The target is a bacterial DUF6935 domain-containing protein, possibly just one domain of it: MELVFEKLPKNLQEMMELEYASLAKPEYAPALYLAAVKAYVEDKEAAYEMIRYLQGPREFTGMDKQFLKDRMCDKADYIVESYFKGSTVQNNYTPTLPYTVSLTENPYSYSVEGYVKLFLRSAGADSERPVVVRLKPSTGQWFLWEQSSVLMGIRIPVAKDPWA

The starting design is a 75-residue minibinder: SEERLEELREELEALLERFRERYPNIDPTIYFFWPGSFPDFDFWVIAEGGSEEELAEFKYFFFRDKYEIIERYFQ

The two are predicted to dock like this:
């Protein structure tokens, strides 16, 4: 499945203008998380607000802030860019517009009641990155439950590789 | 190979056991899905319990270490 962004939201107000912000489908929060992490590079507080919304009942804590700091240090903005269609290590993760996110399922994606595991494809990793979302039954919304793999193990682009 | 997958399973179970000892208030539920129609396995740990901060700490360190282990087997 593919989700298209004509323009990536940079804060919660912009995010809430998108149909994806309804969180009515399991793929919405994972795709929006990419936009939130990209926003983090320029405005950490805006990104915190976006991620807090995407986590819903799951509290966004100091450990979650520390995780973002650890993974997004040293100008690691390329990590998010690697998930958009057209990005490669060789083109320094330069996507084709509009920004397009690809998500996939495996045979077990729906095998745990109340949870869905989806996979984000990065041009910088050999394996797809799992994201788990959790249903809030009273609202029908799917919130982020486990998303740490998204920021892990993404190869540096050619421009940043001293041995390229 | 089935031997390589069994080694991965053993490493993940050992990791989980160390985290159960460190976080006695966290209740992780394990689902191990052996491939029936696909060659890939899937290993889920759904963690609940503790305080919100304890759970976030568990998730940070456990899943970081889990993914580092998994990446060694799929490189």
């Amino acid at each position: 499945m593919e989700l298209v962004f004509e323009k990536l939201p940079k804060n919660l107000q912009e995010m809430m203008e998108l149909e994806y912000a309804s969180l009515a489908k399991p793929e919405y929060a994972p795709a929006l998380y990419l936009a939130a992490v990209k926003a983090y590079v320029e405005d950490k507080e805006a990104a915190y607000e976006m991620i807090r919304y995407l986590q819903g009942p799951r509290e966004f804590t100091g450990m979650d802030k520390q995780f973002l700091k650890d993974r997004m240090c040293d100008k690691a903005d390329y990590i998010v860019e690697s998930y958009f269609k057209g990005s490669t290590v060789q083109n320094n993760y330069t996507p084709t517009l509009p920004y397009t996110v690809s998500l996939t399922e495996n045979p077990y994606s729906y095998s745990v009641e109340g949870y869905v595991k989806l996979f984000l494809r990065s041009a910088g990793a050999d394996s797809e990155r799992p994201v788990v979302v959790r249903l809030k039954p009273s609202t029908g919304q799917w919130f982020l439950w486990e998303q740490s793999s998204v920021l892990m193990g993404i190869r540096i682009p050619v421009a940043k590789d001293p041995w390229a | 190979s089935e031997e390589r997958l069994e080694e991965l399973r053993e490493e993940l179970e050992a990791l989980l056991e160390r985290f159960r000892e460190r976080y006695p208030n966290i209740d992780p539920t394990i689902y191990f899905f052996w491939p029936g129609s696909f060659p890939d396995f899937d290993f889920w740990v759904i963690a609940e319990g503790g305080s919100e901060e304890e759970l976030a700490e568990f998730k940070y360190f456990f899943f970081r270490d889990k993914y580092e282990i998994i990446e060694r087997y799929f490189q």

The site has two sides. The binder's strands lie against target Tyr108, Val112, Tyr115 and Lys117. Its second helix runs past target Glu59, Thr61, Met63 and Phe67, and over Trp145, Glu146 and Met152. All structures and binding outcomes here are computational estimates, not measurements. Mutations are always in the binder, and each variant is built on the running best.

## Variant 1: Tyr60Glu

The mutation is Tyr60Glu, and the predicted outcome is a large decline in binding. In the starting helix, Tyr60 rests against target Met63, Gln66 and Phe67 and hydrogen-bonds to Asp70. The variant has no reliable placement on the target, probably because glutamate removes the ring from a greasy patch and brings negative charge toward that aspartate.

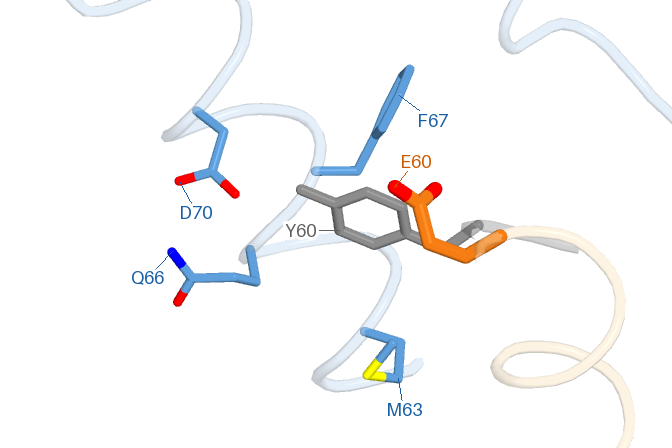
Tyr60Glu, with the old side chain gray, the new one orange, and target Met63, Gln66, Phe67 and Asp70 blue. These views use one predicted model apiece and draw its polar contacts as dashes; the text goes by what most predictions agree on, which may be fewer bonds.

## Variant 2: Lys59His

For Lys59His, the computed change in binding is an increase. Lys59, in the same helix, touches target Trp145 and hydrogen-bonds to its backbone, but sits near the positive Arg58. Histidine keeps both Trp145 interactions, lies against target Arg58 and Glu146, and bonds through its backbone to Ser148. A compact, mostly neutral ring plausibly fills this spot with less repulsion. This becomes the running best.

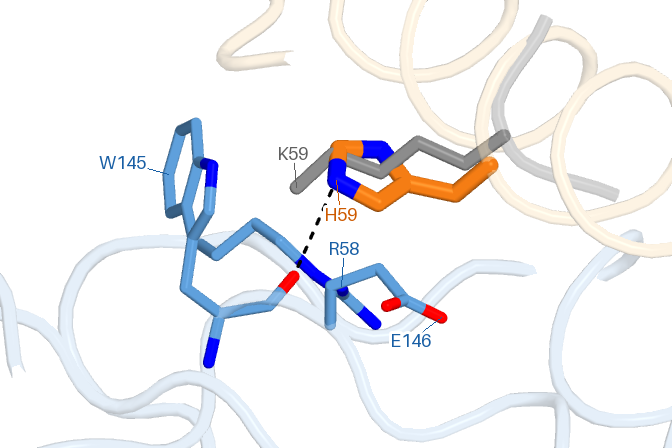
Lys59His beside target Arg58, Trp145 and Glu146.

## Variant 3: Asp42Glu, Phe43Glu, Ile46Tyr, Glu53Asp

With these four mutations, the binder is expected to bind much less strongly. On its second strand, Asp42 hydrogen-bonds to target Asn106 and forms a salt bridge with Lys117. The backbone of binder Phe43 also bonds to that lysine, and Ile46 touches target Tyr115. In the helix, Glu53 bonds to target Thr61. No dependable complex emerges, and the blame cannot be divided.

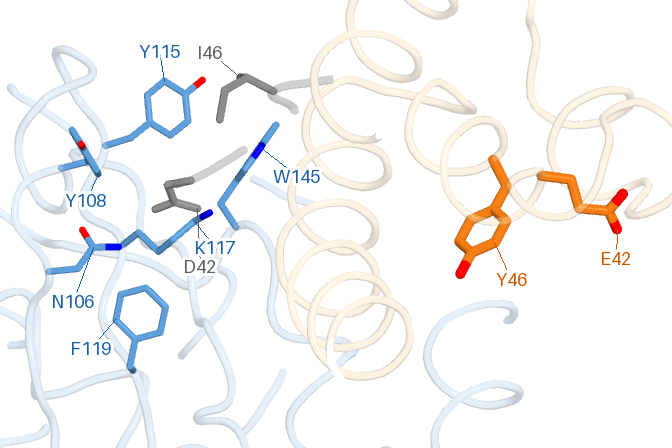
Asp42Glu and Ile46Tyr overlaid on the earlier pose, near target Asn106, Tyr115 and Lys117.

## Variant 4: Asp40Asn, Trp44Met, Glu52Asp, Lys66Glu

Evaluated together, these mutations give stronger modelled binding than the running best. Loop residue Asn40 gains a hydrogen bond from its backbone to target Tyr108. On the strand, Met44 retains only target Val112 and Lys117 from the tryptophan's wider footprint. Asp52 stays beside target Glu59 but loses the bond to its backbone, and position 66 has no lasting contact before or after. With more lost than gained, the contacts do not readily explain the improvement. All four carry forward.

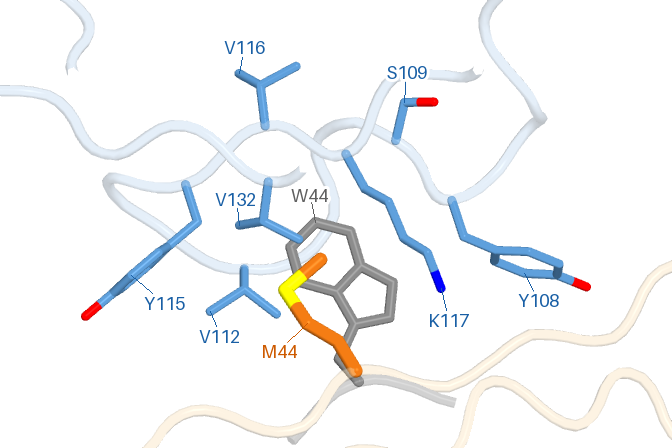
Trp44Met with target Ser109, Val112, Tyr115, Val116 and Lys117.

## Variant 5: His59Lys, Tyr60Ile, Phe63Glu

This trio is predicted to be highly detrimental to binding. The variant cannot be placed with confidence, and each helix mutation is suspect. Lys59 restores positive charge near target Arg58, Ile60 cannot hydrogen-bond to target Asp70, and Glu63 puts an acid where phenylalanine lay against target Glu146.

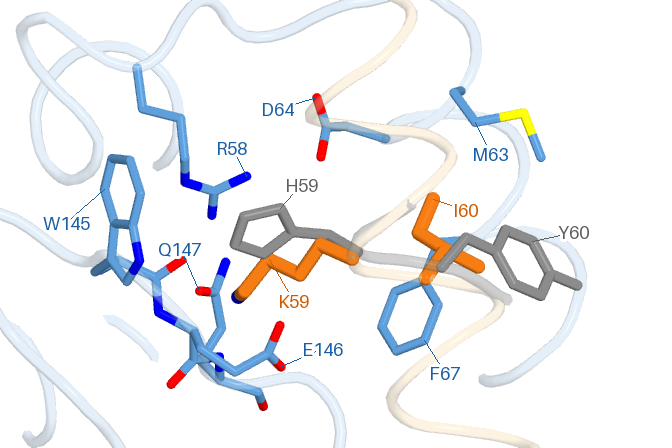
Tyr60Ile and His59Lys overlaid on the earlier pose, near target Arg58, Met63, Phe67 and Trp145.

## Variant 6: Tyr60Phe, Phe63His, Tyr67Gly

Against the running best, these mutations are predicted to make a far poorer binder, and the pose shifts. Phe60 still touches target Met63 and Phe67 but lacks the hydroxyl that reached Asp70. His63 meets target Ser149 instead of Glu146. Gly67 gives up the tyrosine's contacts with target Arg129 and Met152, and may also loosen the helix.

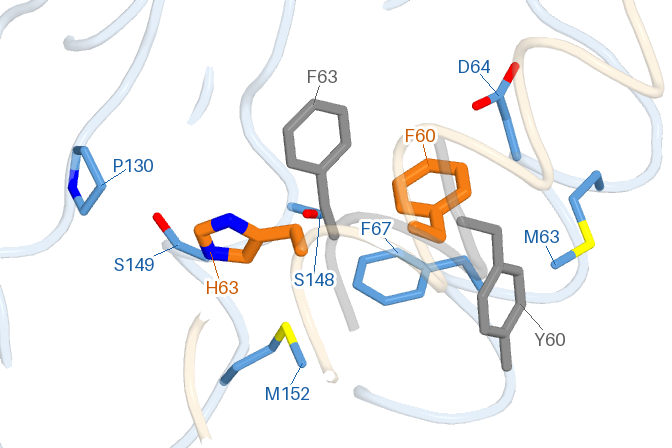
Tyr60Phe and Phe63His with target Met63, Asp64, Phe67, Ser148 and Ser149.

## Variant 7: Phe33Lys, Asp42Glu, Ala56Pro

These three go in together, and predicted binding declines steeply, leaving no trustworthy pose. Lys33 replaces a first-strand ring that lay on target Tyr108 and Ser111. Glu42 keeps its charge but may be too long for target Asn106 and Lys117. Pro56 could distort the helix where it meets target Thr61 and Met63.

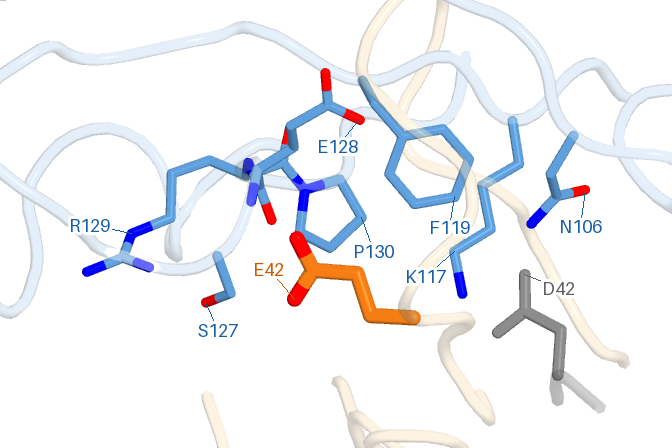
Asp42Glu overlaid on the earlier pose, near target Asn106, Lys117 and Phe119.

## Variant 8: Phe41Leu, Phe43Glu, His59Trp

The computed change in binding for this set is a large decrease. Binder Phe41 only grazes target Tyr108, and Phe43 bonds through its backbone, so their rings may mainly support the binder's fold. Tryptophan may be too bulky for the histidine's place among target Arg58, Trp145 and Glu146. Without a reliable complex, these remain guesses.

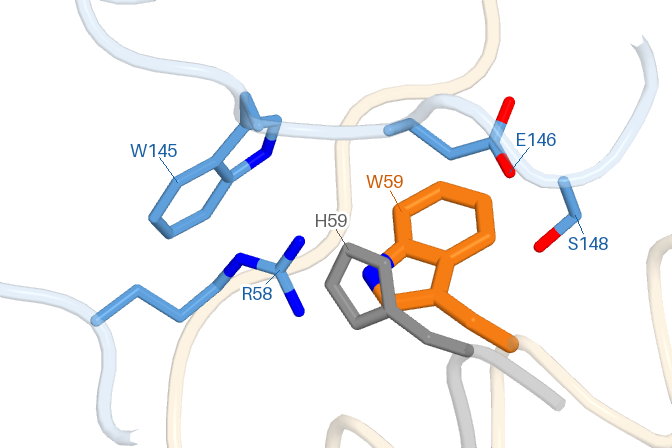
His59Trp with target Arg58, Trp145, Glu146 and Ser148.

## Variant 9: Phe43Pro

If the binder takes Phe43Pro alone, it is expected to bind far less strongly. No convincing pose is found. Proline lacks an amide hydrogen and fits strands poorly, so it probably disrupts the backbone that hydrogen-bonds to target Lys117. Losing the aromatic ring may matter too.

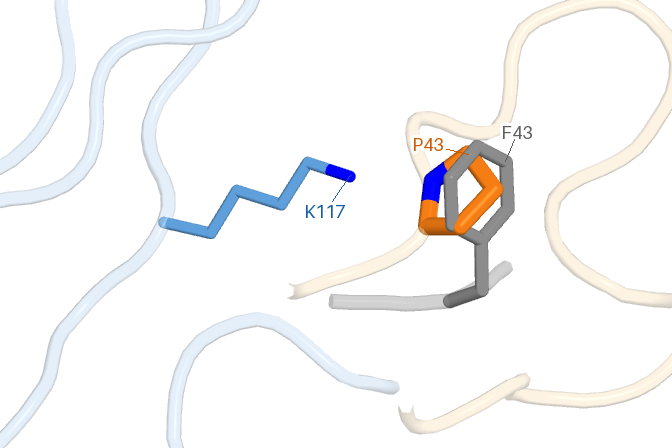
Phe43Pro overlaid on the earlier pose, beside target Lys117.

## Variant 10: Gln75Val

On evaluation, Gln75Val gives much weaker modelled binding than the running best. The binder's C-terminal glutamine only brushes target Asp126, and valine makes no persistent contact. The contacts do not account for so large a drop.

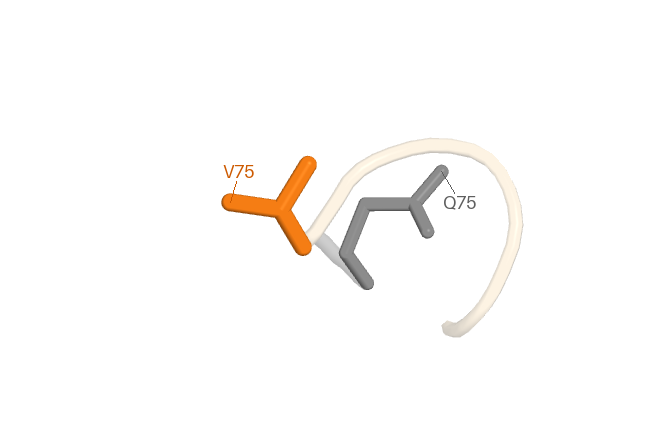
Gln75Val, with no target residue close enough to draw.

## Variant 11: Asp52Gly

Asp52Gly is predicted to be strongly detrimental to binding. Asp52 touches target Glu59, so removing a like charge might seem helpful, yet the variant has no well-defined placement. Glycine's flexibility may destabilize the early part of the helix, and the side-chain contact is gone too.

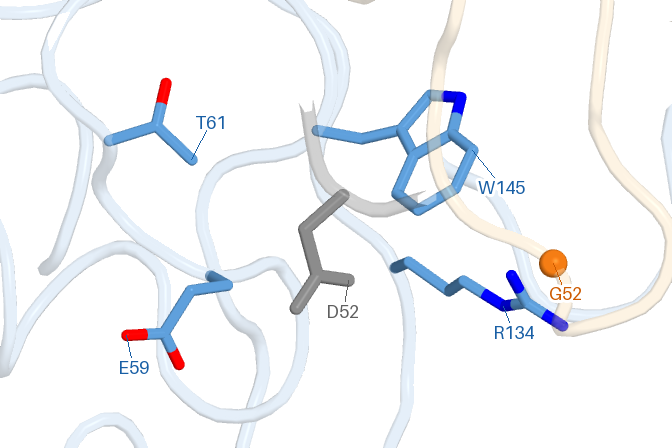
Asp52Gly overlaid on the earlier pose, near target Glu59 and Thr61.

## Variant 12: Ala47Phe

Against the running best, Ala47Phe is predicted to leave a much poorer binder. Ala47, on the second strand, makes only glancing contact with target Trp145. Phenylalanine yields no credible complex, which suggests there is no room for a large ring, either at the interface or within the binder.

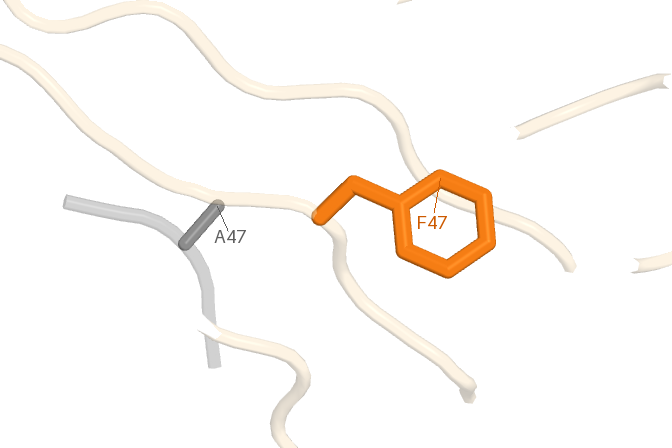
Ala47Phe overlaid on the earlier pose, with no target residue close enough to draw.

## Variant 13: Glu53His, Ala56Val, His59Tyr

The helix takes these three mutations, and the computed outcome is a large decline, with the pose uncertain. Glu53 had little contact with target Thr61 to lose. Branched Val56 could crowd target Thr61 and Met63, while Tyr59 may not reproduce the histidine's hydrogen bonds to target Trp145 and Glu146.

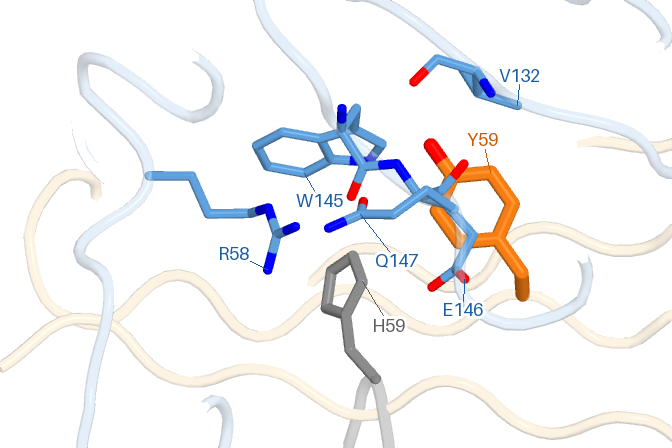
His59Tyr overlaid on the earlier pose, near target Arg58, Trp145 and Glu146.

## Variant 14: Phe33Gln, Asn40Leu, Glu48Met, Ala56Tyr

For this combination, predicted binding decreases sharply, and no pose is dependable. Binder positions 33 and 40 both engaged target Tyr108. Met48 cannot replace the glutamate's salt bridge to target Arg134 or its hydrogen bond to Tyr115, and Tyr56 adds bulk where alanine already touched the target. Any of these could contribute.

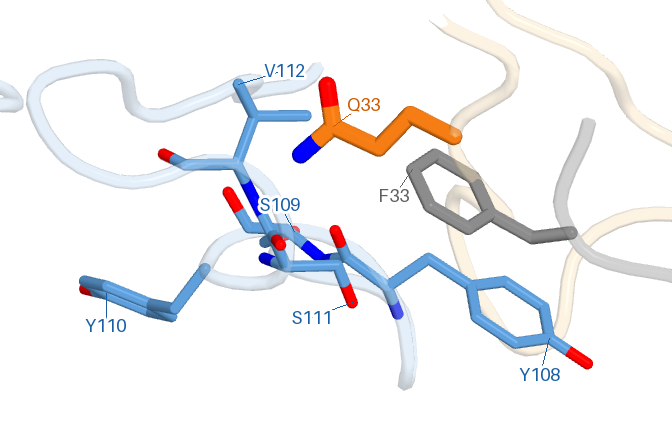
Phe33Gln overlaid on the earlier pose, near target Tyr108, Ser111 and Val112.

## Variant 15: Pro35Asp, Ala56Ser, Tyr67Phe

With these three mutations, the binder is expected to bind more strongly. In the loop, Asp35 trades proline's packing against target Tyr108 for a hydrogen bond from its own backbone. Ser56 stays against target Thr61 and Met63 and adds hydrogen bonds to Thr61 and Asp64, apparently supplying polarity with little bulk. Binder Phe67 loses the hydrogen bond to target Arg129 but nestles against Arg129, Ser149 and Met152. Elsewhere, binder Glu71 gains a bond to target Ser127. No single mutation can be credited, and all three carry forward.

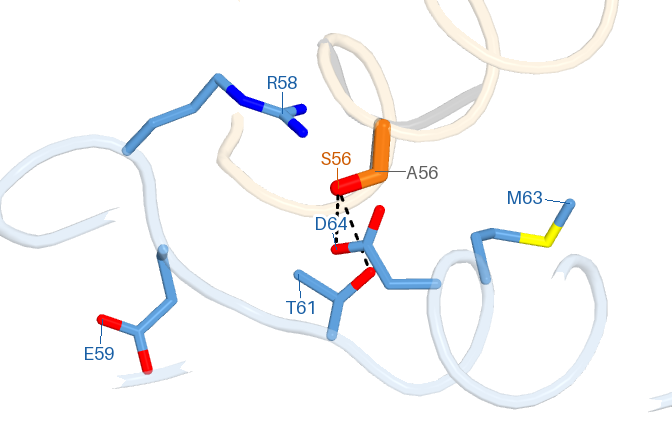
Ala56Ser with target Thr61, Met63 and Asp64.

## Variant 16: Met44Val, His59Arg, Arg64Met

Evaluated as a set, these give weaker modelled binding than the running best, in a different pose. Val44 touches target Glu146 instead of Val112 and Lys117. Arg59 still touches target Trp145 but lacks the histidine's hydrogen bonds, and Met64 loses a marginal contact with target Met152. Because the whole binder moves, individual effects are hard to separate.

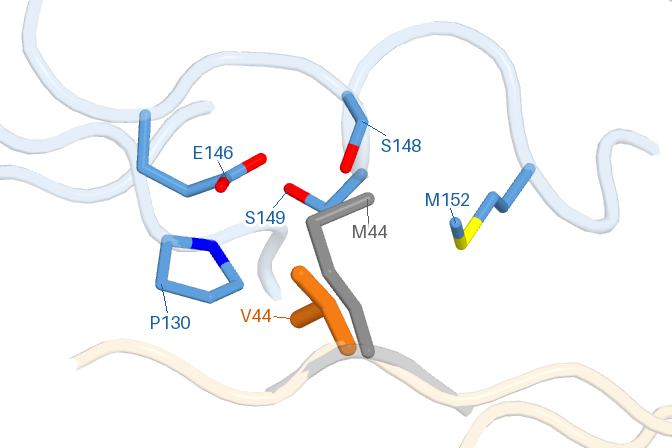
Met44Val with the old binder overlaid on the new pose, near target Glu146, Ser148 and Ser149.

## Variant 17: Asn40Asp, His59Arg, Phe67Gly

Relative to the running best, this trio is predicted to be very detrimental to binding. The binder again sits differently. Arg59 forms a salt bridge with target Glu146, but Asp40 loses the bond to target Tyr108, and Gly67 leaves the patch around target Met152. The new charge pair apparently cannot compensate.

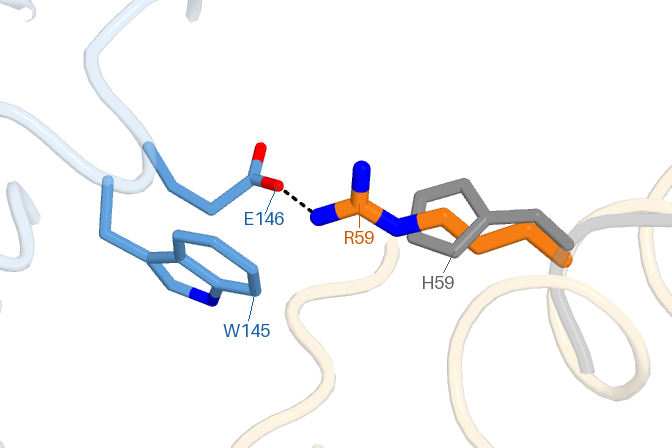
His59Arg with the old binder overlaid on the new pose, beside target Trp145 and Glu146.

## What this target wants

The overall best is variant 15: SEERLEELREELEALLERFRERYPNIDPTIYFFWDGSFPNFDFMVIAEGGSDEELSEFHYFFFRDEFEIIERYFQ

It carries Pro35Asp, Asp40Asn, Trp44Met, Glu52Asp, Ala56Ser, Lys59His, Lys66Glu and Tyr67Phe. It is predicted to bind far better than the start, with a confidently modelled interface.

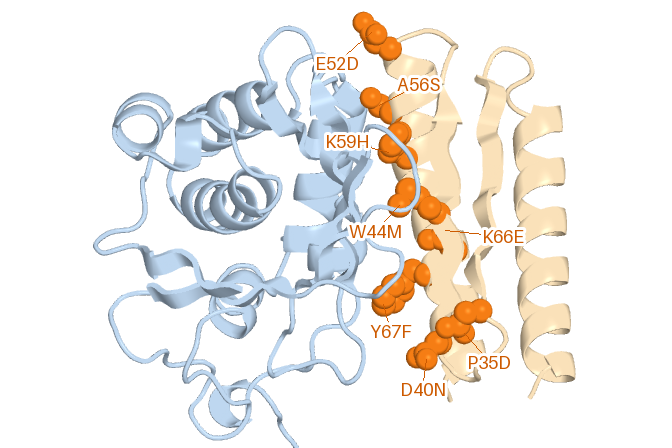
The final complex, with the target pale blue, the binder pale orange and side chains that differ from the start as orange spheres.

Along the binder's helix, the predictions favor histidine at 59, against target Arg58, Trp145 and Glu146, and tyrosine at 60, covering target Met63 and Phe67 while reaching Asp70. Single mutations support both. Combined mutations give less direct support for a small hydroxyl side chain at 56 and aromatic rings at 63 and 67.

On the strands, they favor keeping Asp42 paired with target Lys117, Glu48 paired with target Arg134, and a regular backbone at 43. Hydrophobic side chains at binder positions 31, 33, 44 and 46 cover target Tyr108, Val112 and Tyr115, while the loop backbone at 35 and 40 bonds to that same Tyr108.

The predictions argue against an acid at 60, proline at 43, a large ring at 47, glycine at 52 and, for unclear reasons, valine at 75. Glycine at 67 and larger or positively charged replacements for His59 also look best avoided, though most of that evidence comes from variants with several mutations.